# Side-chain changes in a nanobody against an Enterococcus acetyltransferase

The target was the [ribosomal protein bS18]-alanine N-acetyltransferase from Enterococcus: MSNNLDLNQLSQQLWQINAAAYGGSSPWTVTEFLTDLQQTHSHYLLEGNSTPIAFLGFHQVLDEIEITNIATLPDYKRQGLAEKLFNQLFEHADIEKIQQIFLEVRASNLAARCLYEKMHFQVIGERKNYYHSPEENALIMKWKAGNTYG

The starting binder was a 124-residue nanobody (VHH): QVQLQESGGGLVQAGGSLRLSCAASEHTVSLAITGWFRQAPGKEREFVAAILVTVDSTYYADSVKGRFTISRDNAKRTQYLQMSSLKPEDTAVYYCAAESIVRATLSSDNARYWGQGTQVTVSS

A model of the two together, with the target as the first chain:
């Protein structure tokens, strides 16, 4: 028998964080979060004590990771939560021998781009009209496993 | 580094009860799930129960469902396993485990942090 988690409540909470972070319109529905949470390649990092207030979701296939969603409740921004989630992701990536991590971001989202550059992601491409409502180009950003002095 | 310490094991008569505790050290890692595994002599380690840290979702192995209850106290960084209606086949070393990543399947292969184990012995 499978030991699968009942993730219905978590999927709703992730949607709420995402919706709040993206001005009321989450890129993913509750059902999409639930379906993704049940996939073997899907992984979620959470921040919060009694209720999640920030998260980072990703897919891992072989030695690559694709970040699918990252969001922090607006009231908890500027407390280093996104950076903490990335640091946890990098620790996981080191253990799992991940070579590359990818993400997409709206070209106009300067705050997110600045954060990702701080976390050592570099722009490697652009996809025209990737986003909708409103229509907008995406920047494709990559983190590459490299020297970690230490 | 997360350190987990179990307590509450011991000897109990069949039909009796025990409560196990697992305390986590102060740490910077955001744990997502905590739970219990057990290993009887000559057998593989097996899943017993788990609880998500941030939501009230619990999961039990079929062999313990209805008899064991897992709960948590996040302020104390402690989780509990209340064991009732104990049987001799529940005799095992019980291990507390935790993980920072939520995944679809829990197994001993994907839990990152482990306690040292506590012996539970159920006599006839």
């Amino acid at each position: 028998m499978s030991n699968n988690l009942d993730l219905n409540q978590l999927s709703q909470q992730l949607w709420q964080i995402n919706a709040a972070a993206y001005g009321g319109s989450s890129p993913w529905t509750v059902t999409e979060f639930l379906t993704d949470l049940q996939q073997t390649h899907s992984h979620y990092l959470l921040e919060g004590n009694s209720t999640p207030i920030a998260f980072l979701g990703f897919h891992q296939v072989l030695d690559e990771i694709e970040i699918t969603n990252i969001a922090t409740l607006p009231d908890y921004k500027r407390q280093g939560l996104a950076e903490k989630l990335f640091n946890q992701l990098f620790e996981h990536a080191d253990i799992e021998k991940i070579q590359q991590i990818f993400l997409e971001v709206r070209a106009s989202n300067l705050a997110a781009r600045c954060l990702y550059e701080k976390m050592h992601f570099q722009v490697i491409g652009e996809r025209k009209n990737y986003y909708h409502s409103p229509e907008e180009n995406a920047l494709i950003m990559k983190w590459k496993a490299g020297n970690t002095y230490g | 580094q997360v350190q987990l310490q179990e307590s509450g094991g011991g000897l109990v008569q069949a039909g009796g009860s025990l409560r196990l505790s697992c305390a986590a050290s102060e740490h910077t890692v955001s744990l997502a799930i905590t739970g219990w595994f057990r290993q009887a002599p000559g057998k593989e380690r097996e899943f017993v129960a788990a609880i998500l840290v941030t939501v009230d979702s619990t999961y039990y192995a079929d062999s313990v469902k209805g008899r064991f209850t897992i709960s948590r106290d996040n302020a104390k960084r402690t989780q509990y396993l209340q064991m009732s209606s104990l049987k001799p086949e529940d005799t095992a070393v019980y291990y507390c485990a935790a993980e920072s990543i939520v995944r679809a399947t829990l197994s001993s292969d994907n839990a990152r942090y482990w306690g040292q184990g506590t012996q539970v012995t159920v006599s006839s």

Residues are numbered sequentially along each chain, without an antibody numbering scheme. All structures and outcomes below were predicted by computation, and none was measured in the laboratory.

The site centred on a target strand running from Ser42 to Glu47 and the loop after it, which extends to Pro52. The target's N-terminal segment and a helix bearing Gln88 and His92 flanked this strand. In the starting model, the binder's CDR3 paired backbone to backbone with target Tyr44, CDR2 lay against the loop and the N-terminal region, and CDR1 formed hydrogen bonds to target Glu47 and Gln88.

Each design was made from the current lead and compared with it. All mutations were in the binder.

## Leu52 to Asn

Changing Leu52 to Asn in CDR2 was predicted to be very harmful. The leucine had only grazed target Leu5 and Leu7, yet with asparagine the binder could not be placed reliably. Such light contact hardly explained the loss, although a polar amide may have been a poor neighbour for these leucines or a poor support for CDR2. The starting design remained the lead.

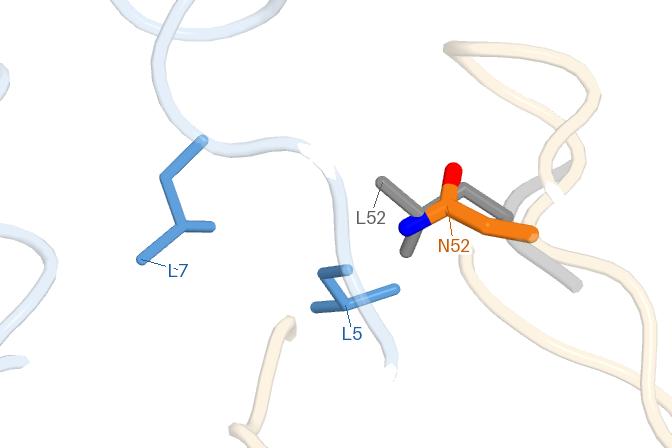
Leu52 to Asn is shown near target Leu5 and Leu7, with the old side chain in gray, the new one in orange and target residues in blue. Here and below, any dashes link polar atoms that lie close in one sampled model; a bond that most other predictions lack is treated as absent in the text.

## Thr54 to Asn

Thr54 to Asn, also in CDR2, was expected to reduce affinity. Threonine had rested against target Thr51 and Pro52, whereas the variant had no dependable bound structure. Asparagine lacks threonine's methyl group, so it probably offered less nonpolar surface to the proline ring. The mutation was dropped.

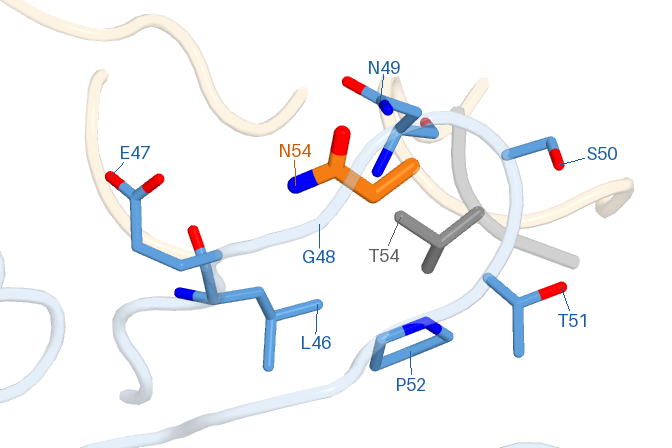
Thr54 to Asn is shown beside the target segment from Leu46 to Pro52.

## Ser100 to Asn

In CDR3, Ser100 to Asn was predicted to boost binding. Serine had made only marginal contact with target Tyr44 and Leu45, while the longer asparagine formed a hydrogen bond with target Gln88. Two amides pair readily because each can both donate and accept a hydrogen bond.

Binder Ser30 gave up its own bond to Gln88, and binder Ala104 gained a backbone hydrogen bond with target Leu5. The benefit may therefore have come partly from a better seating of CDR3. This design became the current lead.

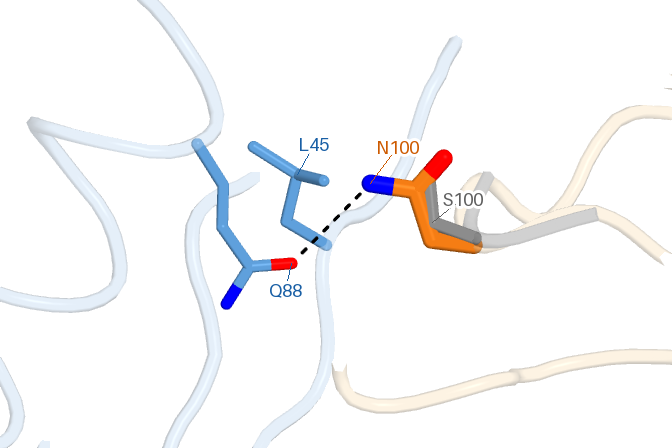
Ser100 to Asn is shown with target Leu45 and Gln88.

## Ile33 to Val and Asn100 to Ser

Combining Ile33 to Val in CDR1 with Asn100 to Ser in CDR3 was predicted to diminish binding sharply. In the lead, Ile33 had leaned on target Leu5 and Asn100 had bonded to target Gln88. The variant's position on the target was uncertain.

Restoring serine removed the amide, and valine shortened a hydrophobic side chain by one carbon. The starting design had docked with Ser100, which suggested that Val33 contributed to the loss. Neither mutation was kept.

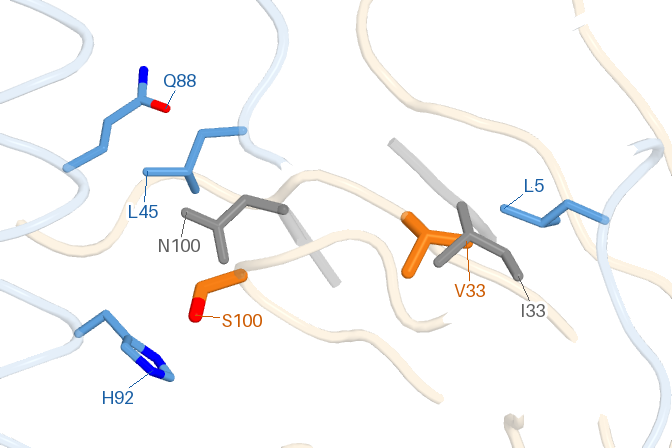
Ile33 to Val and Asn100 to Ser are shown with target Leu5, Leu45, Gln88 and His92.

## Ser30 to Arg and Arg112 to Phe

Ser30 to Arg in CDR1, made together with Arg112 to Phe in CDR3, was expected to reduce affinity greatly. Ser30 had hydrogen-bonded to target Glu47, and Arg112 had bonded to target His92 while lying against Ile95. No convincing complex emerged for the variant.

Arginine may have been too bulky for the serine's place despite the nearby acid, and phenylalanine could not supply the old hydrogen bond. The two effects could not be separated, and the lead was unchanged.

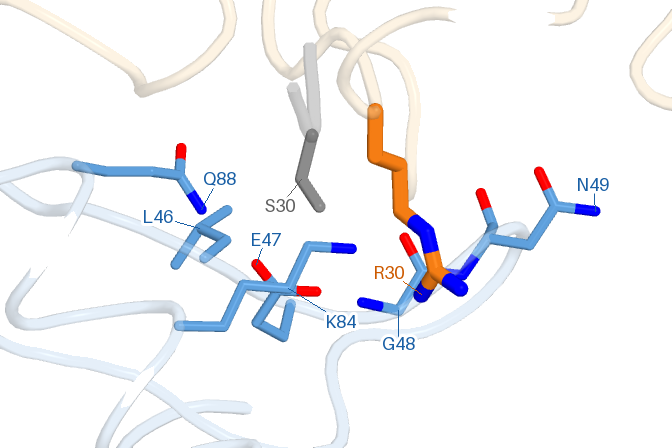
Ser30 to Arg is shown near target Glu47, Lys84 and Gln88, with the variant laid onto the earlier design's pose.

## Leu52 to Asn with Asn100 present

On the lead carrying Asn100, Leu52 to Asn was predicted to be strongly harmful. Here the leucine had packed against target Leu5, but asparagine found no consistent partner. Binder Ser57 and Asn74 also lost hydrogen bonds to the backbone of target Asp6 and Asn49, respectively, although binder Thr54 gained contact with target Leu46. Removing the hydrophobic side chain seemed to disturb CDR2 and its surroundings, and Leu52 was retained.

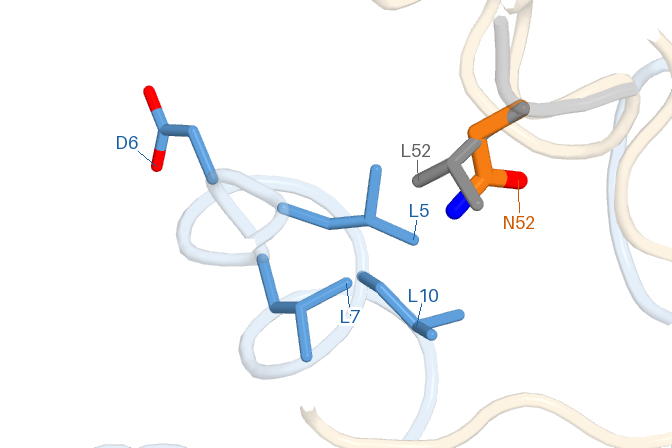
Leu52 to Asn is shown with target Leu5, Asp6, Leu7 and Leu10.

## Ile101 to Asn

A large drop in binding was predicted for Ile101 to Asn in CDR3. Isoleucine had nestled against target His43, Leu45 and His92, between the strand and the helix, and the variant lacked a reliable binding position. Histidine rings and a leucine can make a good surface for a branched hydrocarbon. An amide there would probably have shed water without gaining suitable partners. The lead kept Ile101.

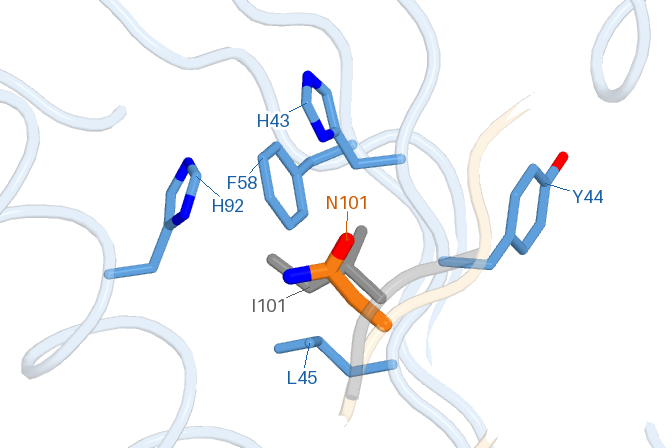
Ile101 to Asn is shown among target His43, Tyr44, Leu45, Phe58 and His92.

## Thr54 to Phe

Thr54 to Phe was expected to enhance affinity. In the current lead, this CDR2 threonine had contacted only target Pro52. Phenylalanine spread across target Leu46, Glu47, Gly48, Asn49, Thr51 and Pro52.

A flat aromatic ring can lie against both proline and exposed backbone, and glycine leaves room for a close approach. Broader nonpolar coverage was the likely benefit, consistent with the poorer result for asparagine. Phe54 joined Asn100 in the new lead.

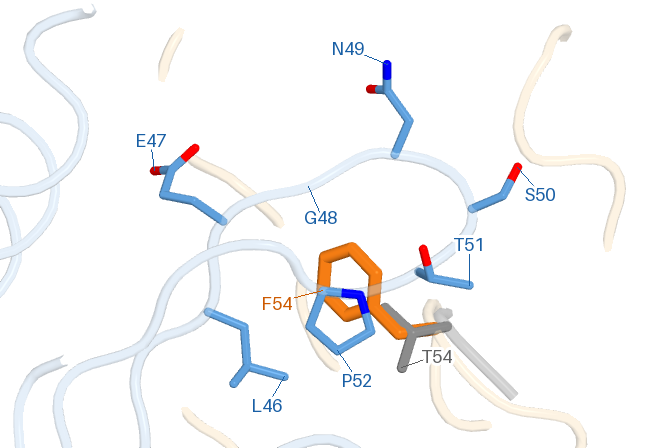
Thr54 to Phe is shown against the target segment from Leu46 to Pro52.

## Thr28 to His and Leu106 to Ala

The pairing of Thr28 to His in CDR1 and Leu106 to Ala in CDR3 was predicted to be very harmful. Thr28 had brushed target Lys84, and histidine added only faint contact with Glu47 and Gln88. Leu106 had no persistent partner in that model of the lead, while alanine lightly touched target Met1, Asn3 and Leu5.

Elsewhere, binder Ile33 lost contact with target Leu5, and binder Tyr59 with target Asn4. The grip on the N-terminal segment may have loosened, but neither mutation could be singled out. Both were discarded.

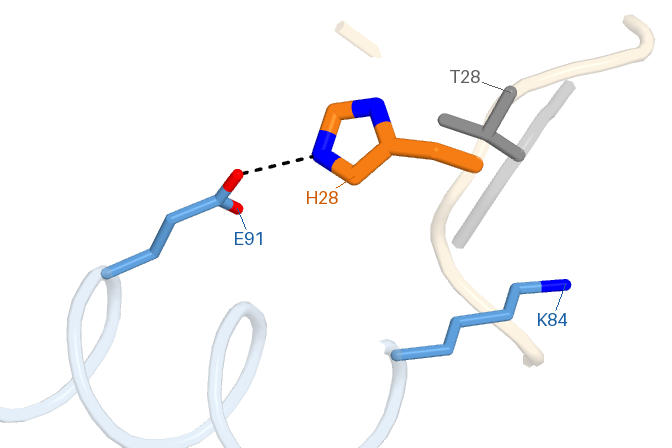
Thr28 to His is shown near target Lys84 and Glu91.

## Phe54 to Glu

Replacing Phe54 with Glu was predicted to diminish binding severely. The ring had covered much of the target from Leu46 to Pro52, whereas the glutamate variant could not be docked with confidence. A carboxylate is costly to bury, and this one might also have been repelled by target Glu47. As with asparagine, a more polar side chain seemed ill suited to this patch, so Phe54 stayed.

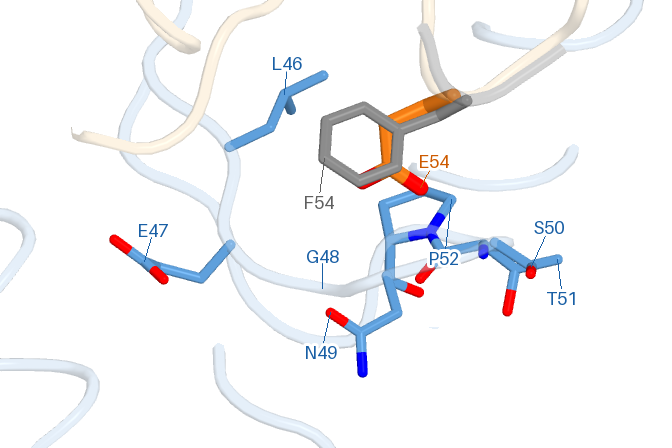
Phe54 to Glu is shown beside target Leu46 to Pro52, with the variant laid onto the earlier design's pose.

## Val55 to Asp and Ser108 to Glu

Together, Val55 to Asp in CDR2 and Ser108 to Glu in CDR3 were predicted to be helpful. Aspartate lay against target Gln9 just as valine had, and neither residue at position 108 engaged the target consistently.

Binder Tyr59 gained a hydrogen bond to the backbone of target Asp6 as binder Ser57 lost one. Binder Ser30 and Asn74 settled against target Glu47 and Asn49, respectively, while binder Ile33 left target Leu5 and Phe54 left Asn49. These exchanges did not clearly explain the gain, and neither acid could be credited alone. Both were carried into the new lead.

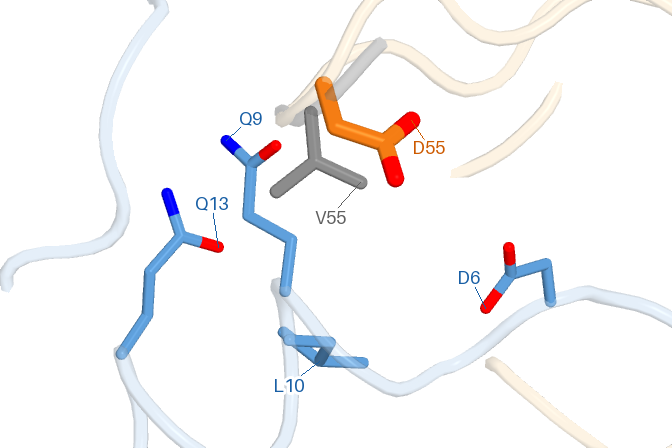
Val55 to Asp is shown with target Asp6, Gln9, Leu10 and Gln13.

## Leu52 to Asn with Phe54, Asp55 and Glu108 added

In this background, Leu52 to Asn was expected to reduce affinity substantially. Asparagine preserved the contact with target Leu5. However, binder Tyr59 shifted from target Leu5 and Asp6 toward Asn3 and Asn4, and binder Arg103 no longer packed against target His43.

Touching the same residue did not make an amide equivalent to a hydrocarbon. Across the backgrounds tested, leucine probably gave better hydrophobic packing or better support to the loop. The mutation was set aside.

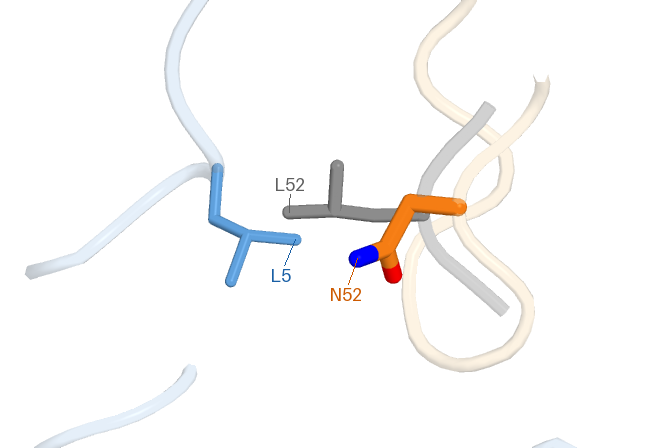
Leu52 to Asn is shown beside target Leu5.

## Ala104 to Ser

Ala104 to Ser in CDR3 was predicted to be harmless, leaving binding about the same. Both residues made a backbone hydrogen bond with target Leu5 and rested against target Gln38. Binder Phe47, in the framework, also picked up contact with target Asn3. A backbone bond needs no particular side chain, and the small added hydroxyl apparently fitted. With no clear gain, the lead kept Ala104.

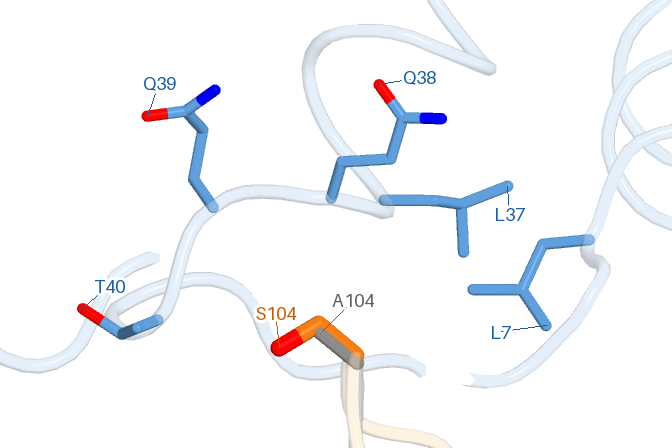
Ala104 to Ser is shown near target Leu7, Leu37, Gln38, Gln39 and Thr40.

## Arg103 to Gln

For Arg103 to Gln in CDR3, the prediction was a steep fall in affinity. Like arginine, glutamine both hydrogen-bonded to target His43 and packed against it, so the local contacts did not explain the result.

Farther away, binder Leu52, Asn74 and Thr105 lost contact with target Leu5, Asn49 and Asn4, respectively, while binder Ile33 regained Leu5. Arginine's length or positive charge may have helped to position the binder. Arg103 was retained.

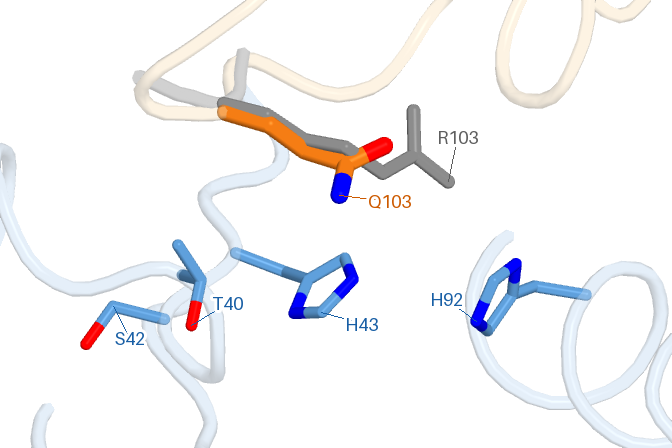
Arg103 to Gln is shown with target Thr40, Ser42, His43 and His92.

## Arg112 to Glu

Arg112 to Glu in CDR3 was predicted to diminish binding. Arginine had lain against target Ile95, but the shorter glutamate merely skimmed target His92. Reversing the charge near the helix's acidic residues may also have been unfavorable.

New hydrogen bonds linked binder Ser30 to target Lys84, and binder Val53 and Arg72 to target Ser50. Meanwhile, Ser30 lost its packing against target Glu47, and binder Thr105 left target Asn3. The new bonds apparently did not compensate, and the lead stood.

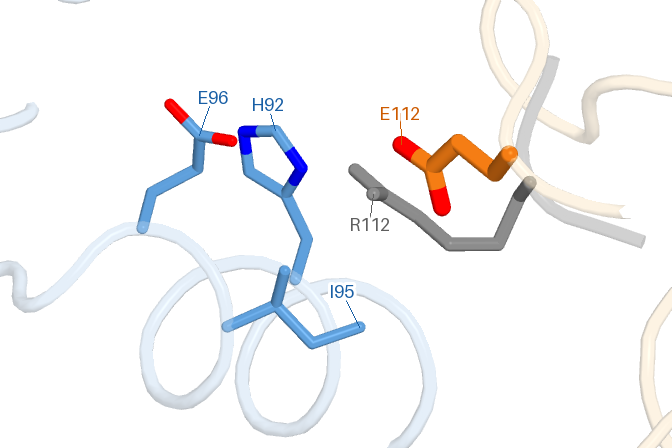
Arg112 to Glu is shown near target His92, Ile95 and Glu96.

## Ile101 to His

Ile101 to His was predicted to be highly harmful. Isoleucine had fitted against target His43, Leu45 and His92, but the histidine variant gave no trustworthy complex. Histidine is flat and polar, so, like asparagine, it probably could not replace a branched hydrophobic side chain here. The mutation was not adopted.

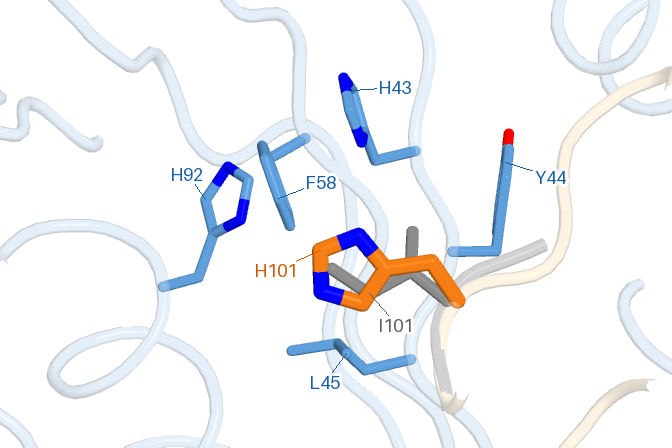
Ile101 to His is shown among target His43, Tyr44, Leu45, Phe58 and His92.

## The overall best design

The best design carried Thr54 to Phe, Val55 to Asp, Ser100 to Asn and Ser108 to Glu. It was predicted to bind far better than the starting nanobody, although confidence in its modelled interface was only moderate.

Its sequence was: QVQLQESGGGLVQAGGSLRLSCAASEHTVSLAITGWFRQAPGKEREFVAAILVFDDSTYYADSVKGRFTISRDNAKRTQYLQMSSLKPEDTAVYYCAAENIVRATLSEDNARYWGQGTQVTVSS

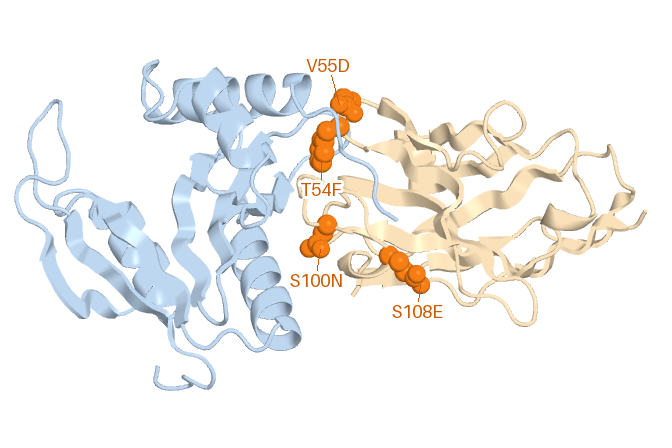
The whole final complex is shown with the target in pale blue, the binder in pale orange and the side chains that differ from the start as orange spheres.

## What this target wants from a binder

The predictions favored a CDR3 anchored along the target strand. Binder Val102 paired with the backbone of target Tyr44 and packed against Leu10 and Leu46. Beside it, the preferred residues were an amide at 100 to reach target Gln88, a branched hydrophobe at 101 against His43, Leu45 and His92, and arginine at 103 against His43. Arginine was also favored over glutamate at 112, beside target Ile95. Small alanine and serine both suited position 104, where the backbone made the hydrogen bond.

In CDR2, the predictions favored leucine at 52 against target Leu5 and an aromatic ring at 54 over the loop ending at Pro52. Asp55 and Glu108 were supported only as a pair. Binder Ser30 bonded to target Glu47, and Tyr59, Thr105 and Leu106 helped cover the target's N-terminal segment, though none of these was changed alone.

The substitutions to avoid, according to the models, were polar residues in the nonpolar patches: asparagine at 52, 54 or 101, glutamate at 54 and histidine at 101. Replacing Arg103 with glutamine was also disfavored, even though its local contacts survived.